User: How does this starting minibinder sit on its target, a carrier domain-containing protein from Actinomycetes?

Target: MTTTEQTEAIRTQVRAYLTEELATPVADDLNIFGAGLANSLFTIQLVTYVERAFGVQVGTDELDEVHFCSVDAITAFVAAKPARSVA

Starting design: SLRETAISVAFAYLREVKKVLLNAPPGERRRGLIEVAESFKALARKLGLPDQEEAFDARAKSLRAQ

Backbone model:
Amino acid sequence: MTTTEQTEAIRTQVRAYLTEELATPVADDLNIFGAGLANSLFTIQLVTYVERAFGVQVGTDELDEVHFCSVDAITAFVAAKPARSVA
Amino acid sequence: SLRETAISVAFAYLREVKKVLLNAPPGERRRGLIEVAESFKALARKLGLPDQEEAFDARAKSLRAQ
């Protein structure tokens, strides 16, 4: 699977998750915080989802809405992370 | 706005949780997480965020019940 195919797989999965959890289709570049679609409880759920679904760790200095504000932002963040192997 | 403040509080809470998970001695994680939840409950009250105050209170209670 190419890097482009991997990124598009991430985007598709993130779009599906946000569509389901927010109960509305979201454009990939829509800022879900700025649009008022995401509240503080969902923010906690979203970060947890990203770590679990993609096997990545979100560092303390990466816990910022800039990385989680849209399908595109989350996709880029995950695509830039190396996948974790569980022993 | 209060909504923007609530989102900022959520990310600040997650940063403090991450610090506990990374730094807490074995056996101290639950107490550390309770302390963070209680601190953020108090912060939410001070900032006039009653929904967040309630959520952090529930989180602290859930952790104490484990």

Expert: The binder's first helix lies across target residues including F33, T43, I44, V47 and L63, while its third helix reaches target S40. All structures and changes in binding here are computed, not measured. Each trial alters the template, meaning the best design so far.

User: Binder F11 packs against target F33, T43, L63, D64, E65 and F68. Is F11L predicted to be beneficial, detrimental or neutral?

Expert: Strongly detrimental, with no reliable pose predicted. Leucine probably fills too little of this broad site.

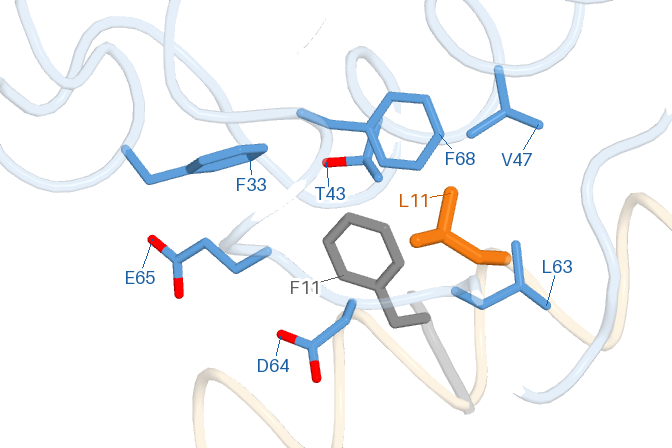
F11L near target F33, T43 and F68, with the old side chain gray, the new orange and target residues blue. In every panel, a dashed line is a polar contact in that particular model; the description keeps to bonds found in a majority of the models.

User: Binder L14 touches target I44, V47 and L63; R15 touches T60 and L63, hydrogen-bonding to the latter's backbone; L22 grazes T60. Briefly: L14F, R15N, L22A and binding?

Expert: They badly impair predicted binding, leaving the pose uncertain. No single swap can be blamed.

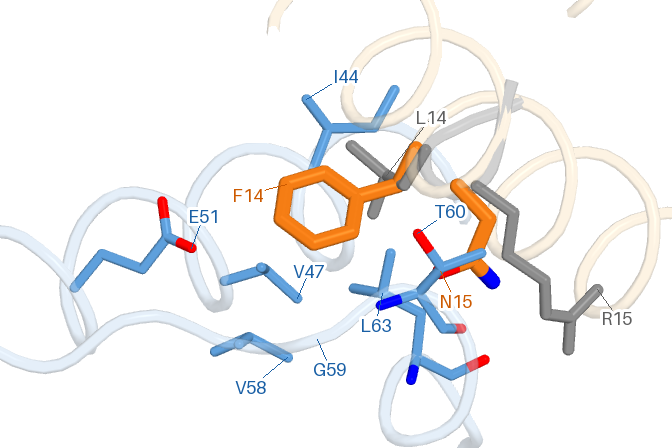
R15N and L14F overlaid on the earlier pose, near target V47, T60 and L63.

User: At those same sites, would F11Y, L14F and L22K be worth keeping?

Expert: No, predicted binding declines steeply, without a dependable pose. L14F recurs and might crowd its site, but it isn't isolated.

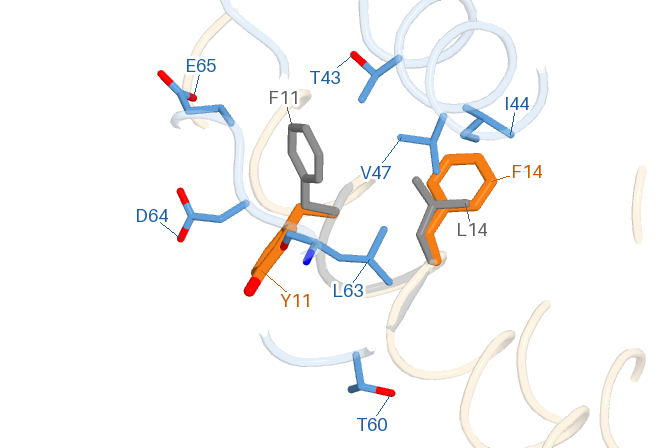
F11Y and L14F overlaid on the earlier pose, near target T43, V47 and L63.

User: Binder K18 forms a salt bridge with target E51, hydrogen-bonds to V58's backbone and touches T60. Would K18R leave binding unaffected?

Expert: No, predicted binding drops sharply. Arginine keeps both polar interactions but loses T60, a small difference for so large a decline.

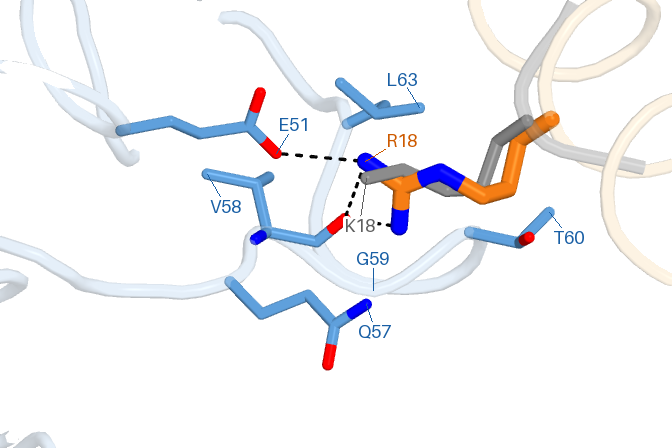
K18R near target E51, V58 and T60.

User: Is the interaction likely to be reinforced by K18Q, replacing that same lysine?

Expert: No, it is predicted to be severely undermined, with no clear pose. Neutral glutamine cannot form the salt bridge, though arginine suggests charge alone is insufficient.

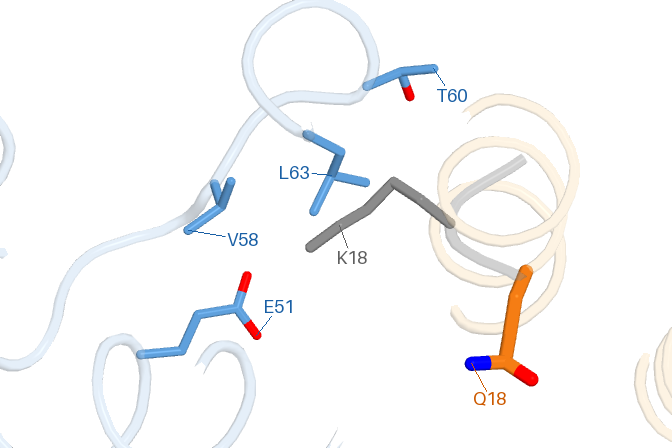
K18Q overlaid on the earlier pose, near target E51 and V58.

User: I'm curious whether F11W, in phenylalanine's broad site, holds the target more firmly than the template does.

Expert: Yes, more firmly in the prediction, so it enters the template. Tryptophan trades target F33 for V47, and its larger ring system probably fills the site better. Elsewhere, binder A10 gains target I44, A6's backbone hydrogen-bonds to target S40, and Q52 now packs against S40 instead of hydrogen-bonding.

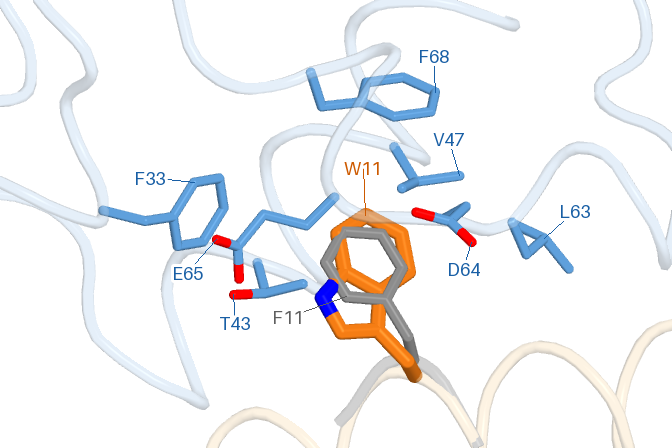
F11W near target T43, V47, L63 and F68.

User: K18 still engages target E51, V58 and T60. Which label fits K18R on this template?

Expert: Strongly detrimental again, as modelled. Arginine retains all three and adds L63, while binder R3 loses target G36. The contacts don't explain the size of the drop.

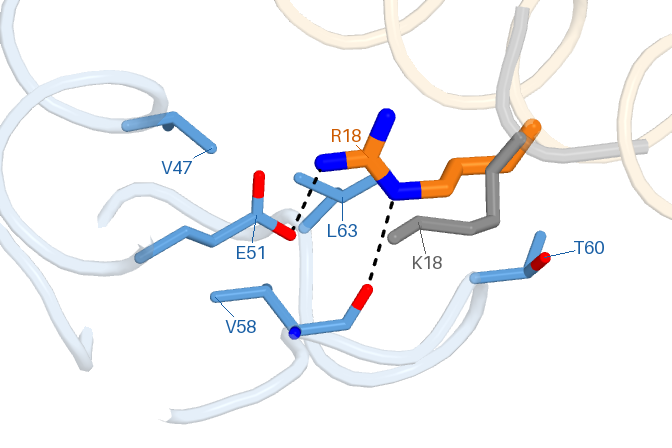
K18R near target E51, V58, T60 and L63.

User: Binder L14 rests on target I44, V47 and L63. Briefly: L14V and binding?

Expert: It greatly impairs predicted binding, and the pose becomes unreliable. Valine may be too short for this hydrophobic patch, and it suits helices less well.

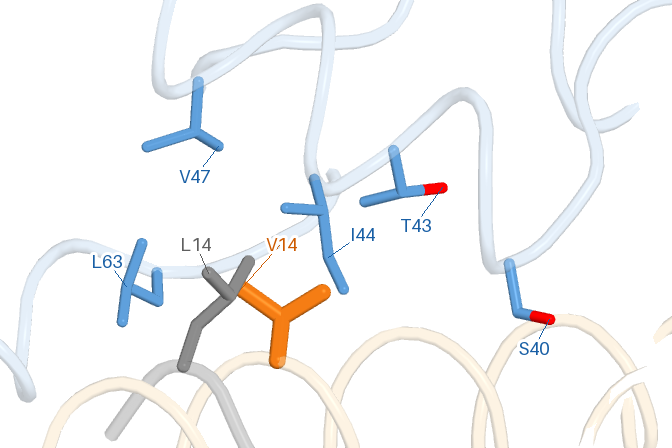
L14V near target I44, V47 and L63.

User: Binder W11 contacts target T43, V47, L63, D64, E65 and F68. Would W11Y be worth adopting?

Expert: No, computed binding falls heavily, with no trustworthy pose. Since phenylalanine does yield a pose, tyrosine's hydroxyl may be unwelcome against this partly nonpolar surface.

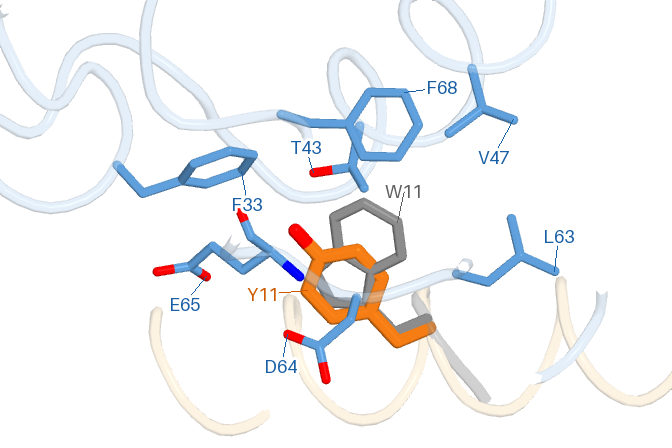
W11Y overlaid on the earlier pose, near target T43, L63 and F68.

User: Binder I7 packs against target F33, N39 and S40. Is it true that I7T leaves binding unaffected?

Expert: No, a large drop is predicted. Threonine keeps only F33, probably because it is smaller and more polar. Binder Q52 regains its hydrogen bond to S40, but those from R3 to target A38's backbone and from A6 to S40 disappear.

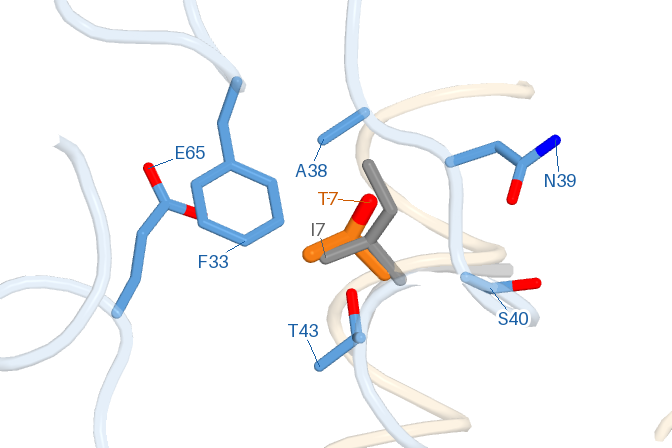
I7T near target F33, N39 and S40.

User: Binder A6 bonds to target S40, R15 holds T60 and L63, and K18 engages E51, V58 and T60. Do A6M, R15Q and K18Q reinforce the interaction?

Expert: No, they are expected to undermine it badly, and no convincing pose emerges. K18Q was damaging alone and may suffice to explain this.

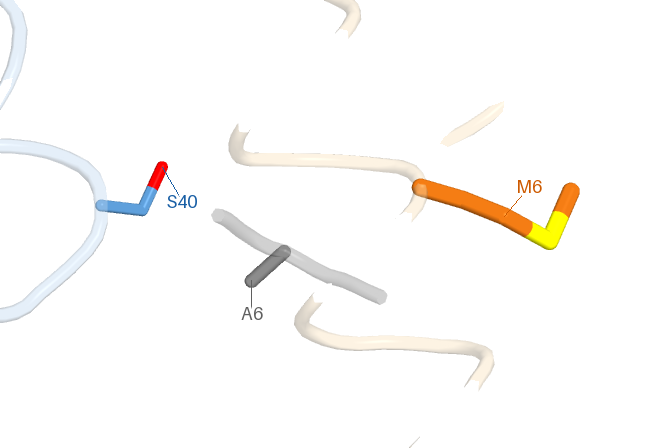
A6M overlaid on the earlier pose, near target S40.

User: Binder A55, on the third helix, only brushes target L41. Does A55Y leave the target bound more firmly?

Expert: Yes, predicted binding is firmer, and the template takes it on. Tyrosine packs against target L41 and I44, likely covering hydrophobic surface beyond alanine's reach.

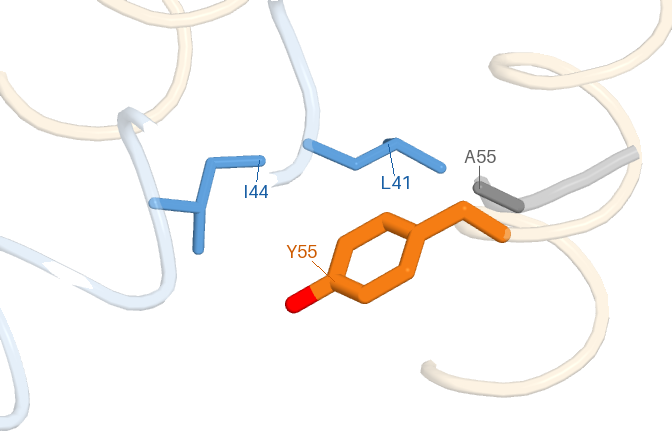
A55Y near target L41 and I44.

User: Binder A10 touches target S40, T43 and I44; K19 touches T60; Q52 touches S40. Are A10H, K19N and Q52L together beneficial, detrimental or neutral?

Expert: Highly detrimental in the prediction, with the pose unresolved. Histidine might crowd alanine's close-packed spot, but the three effects can't be separated.

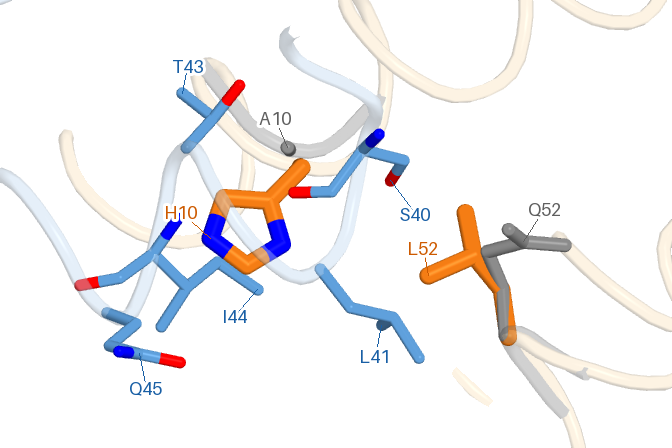
A10H and Q52L overlaid on the earlier pose, near target S40, T43 and I44.

User: Binder P26 sits in a loop without lasting target contact. Briefly: P26E and binding?

Expert: Essentially no predicted effect, so the template stays. Glutamate makes no lasting contact either, which probably explains it.

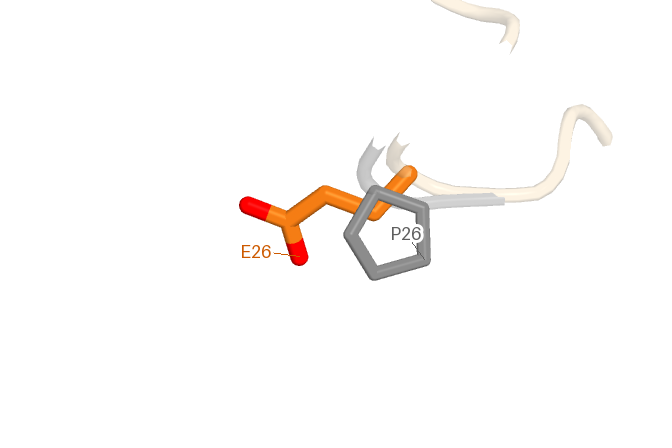
P26E, with no target residue close enough to draw.

User: Binder A6 bonds to target S40, I7 touches F33, N39 and S40, and W11 occupies the site beside F68. Would A6Q, I7L and W11L be worth keeping?

Expert: No, modelled binding declines sharply, and the pose is doubtful. Leucine at 11 already fared poorly alone, making it a plausible cause.

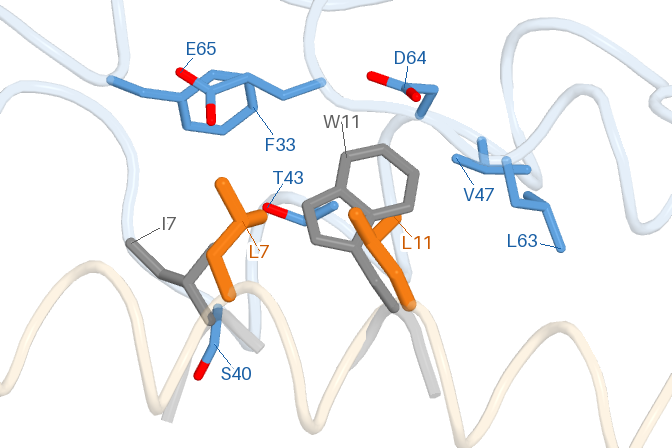
W11L and I7L near target F33, T43 and L63.

User: Binder Y13 lies against target I44. Would Y13F leave binding unaffected?

Expert: No, predicted binding drops steeply, with no credible pose. Only a hydroxyl is removed, and the I44 contact doesn't explain why that matters.

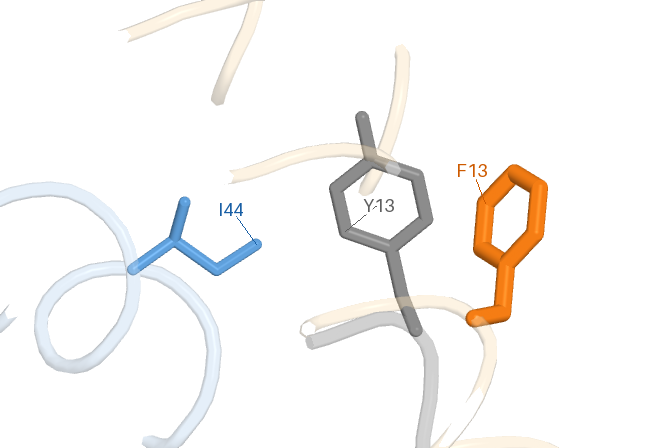
Y13F near target I44.

User: Is K18P likely to reinforce the interaction where lysine meets target E51, V58 and T60?

Expert: No, it is predicted to weaken it greatly, leaving no settled pose. Proline removes the charged tip and probably distorts the helix.

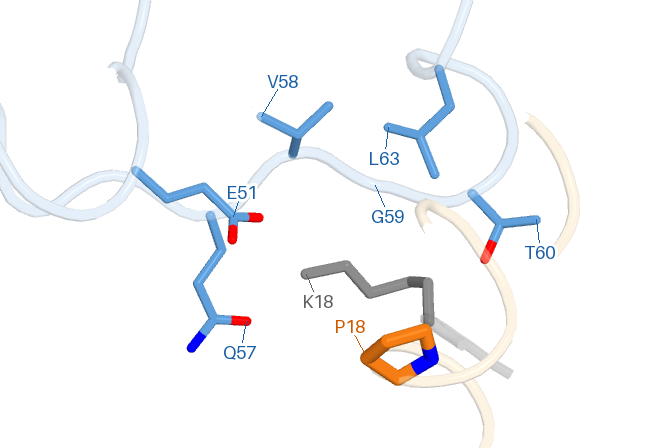
K18P overlaid on the earlier pose, near target E51, V58 and T60.

User: Binder A6 and Q52 both contact target S40, while A58 has no steady partner. Do A6G, Q52L and A58S hold the target more firmly?

Expert: Yes, more firmly by prediction, and all three join the template. G6 only skims S40, L52 packs against it, and S58 makes no steady contact. Binder K18 gains target L63, while I7 loses S40. These shifts don't clearly explain the gain, and no swap can take sole credit.

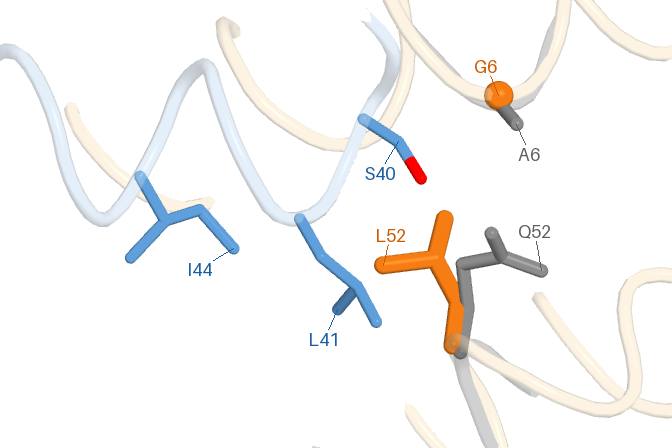
Q52L and A6G near target S40, L41 and I44.

User: Which design is best overall?

Expert: This last one, carrying A6G, F11W, Q52L, A55Y and A58S. It has a confidently modelled interface and is predicted to bind far better than the start.

Final design: SLRETGISVAWAYLREVKKVLLNAPPGERRRGLIEVAESFKALARKLGLPDLEEYFDSRAKSLRAQ

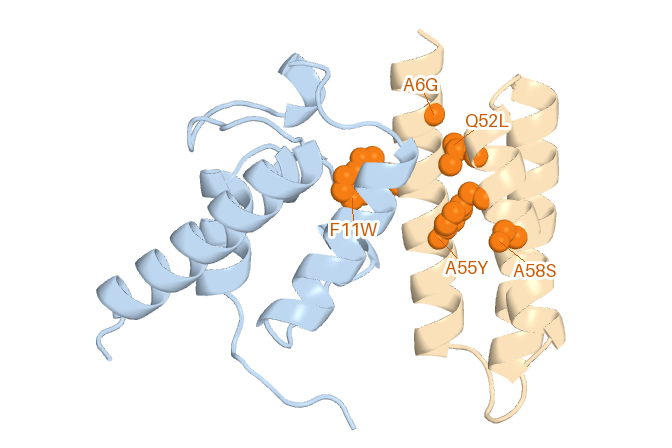
The final complex, target pale blue and binder pale orange, with side chains that differ from the start as orange spheres.

User: What does this target want from a binder?

Expert: The predictions favor a hydrophobic face on the first helix: tryptophan at 11 against target T43, V47, L63 and F68, leucine at 14 against I44, V47 and L63, and isoleucine at 7 against F33. They also favor tyrosine at 13 beside target I44, lysine specifically at 18 for target E51 and V58's backbone, and a third-helix tyrosine at 55 covering L41 and I44.

Binder A10 and R15 look worth retaining, and G6, L52 and S58 worth adopting together, though none was varied alone. The predictions argue against leucine or tyrosine at 11, valine at 14, threonine at 7, phenylalanine at 13, and arginine, glutamine or proline at 18.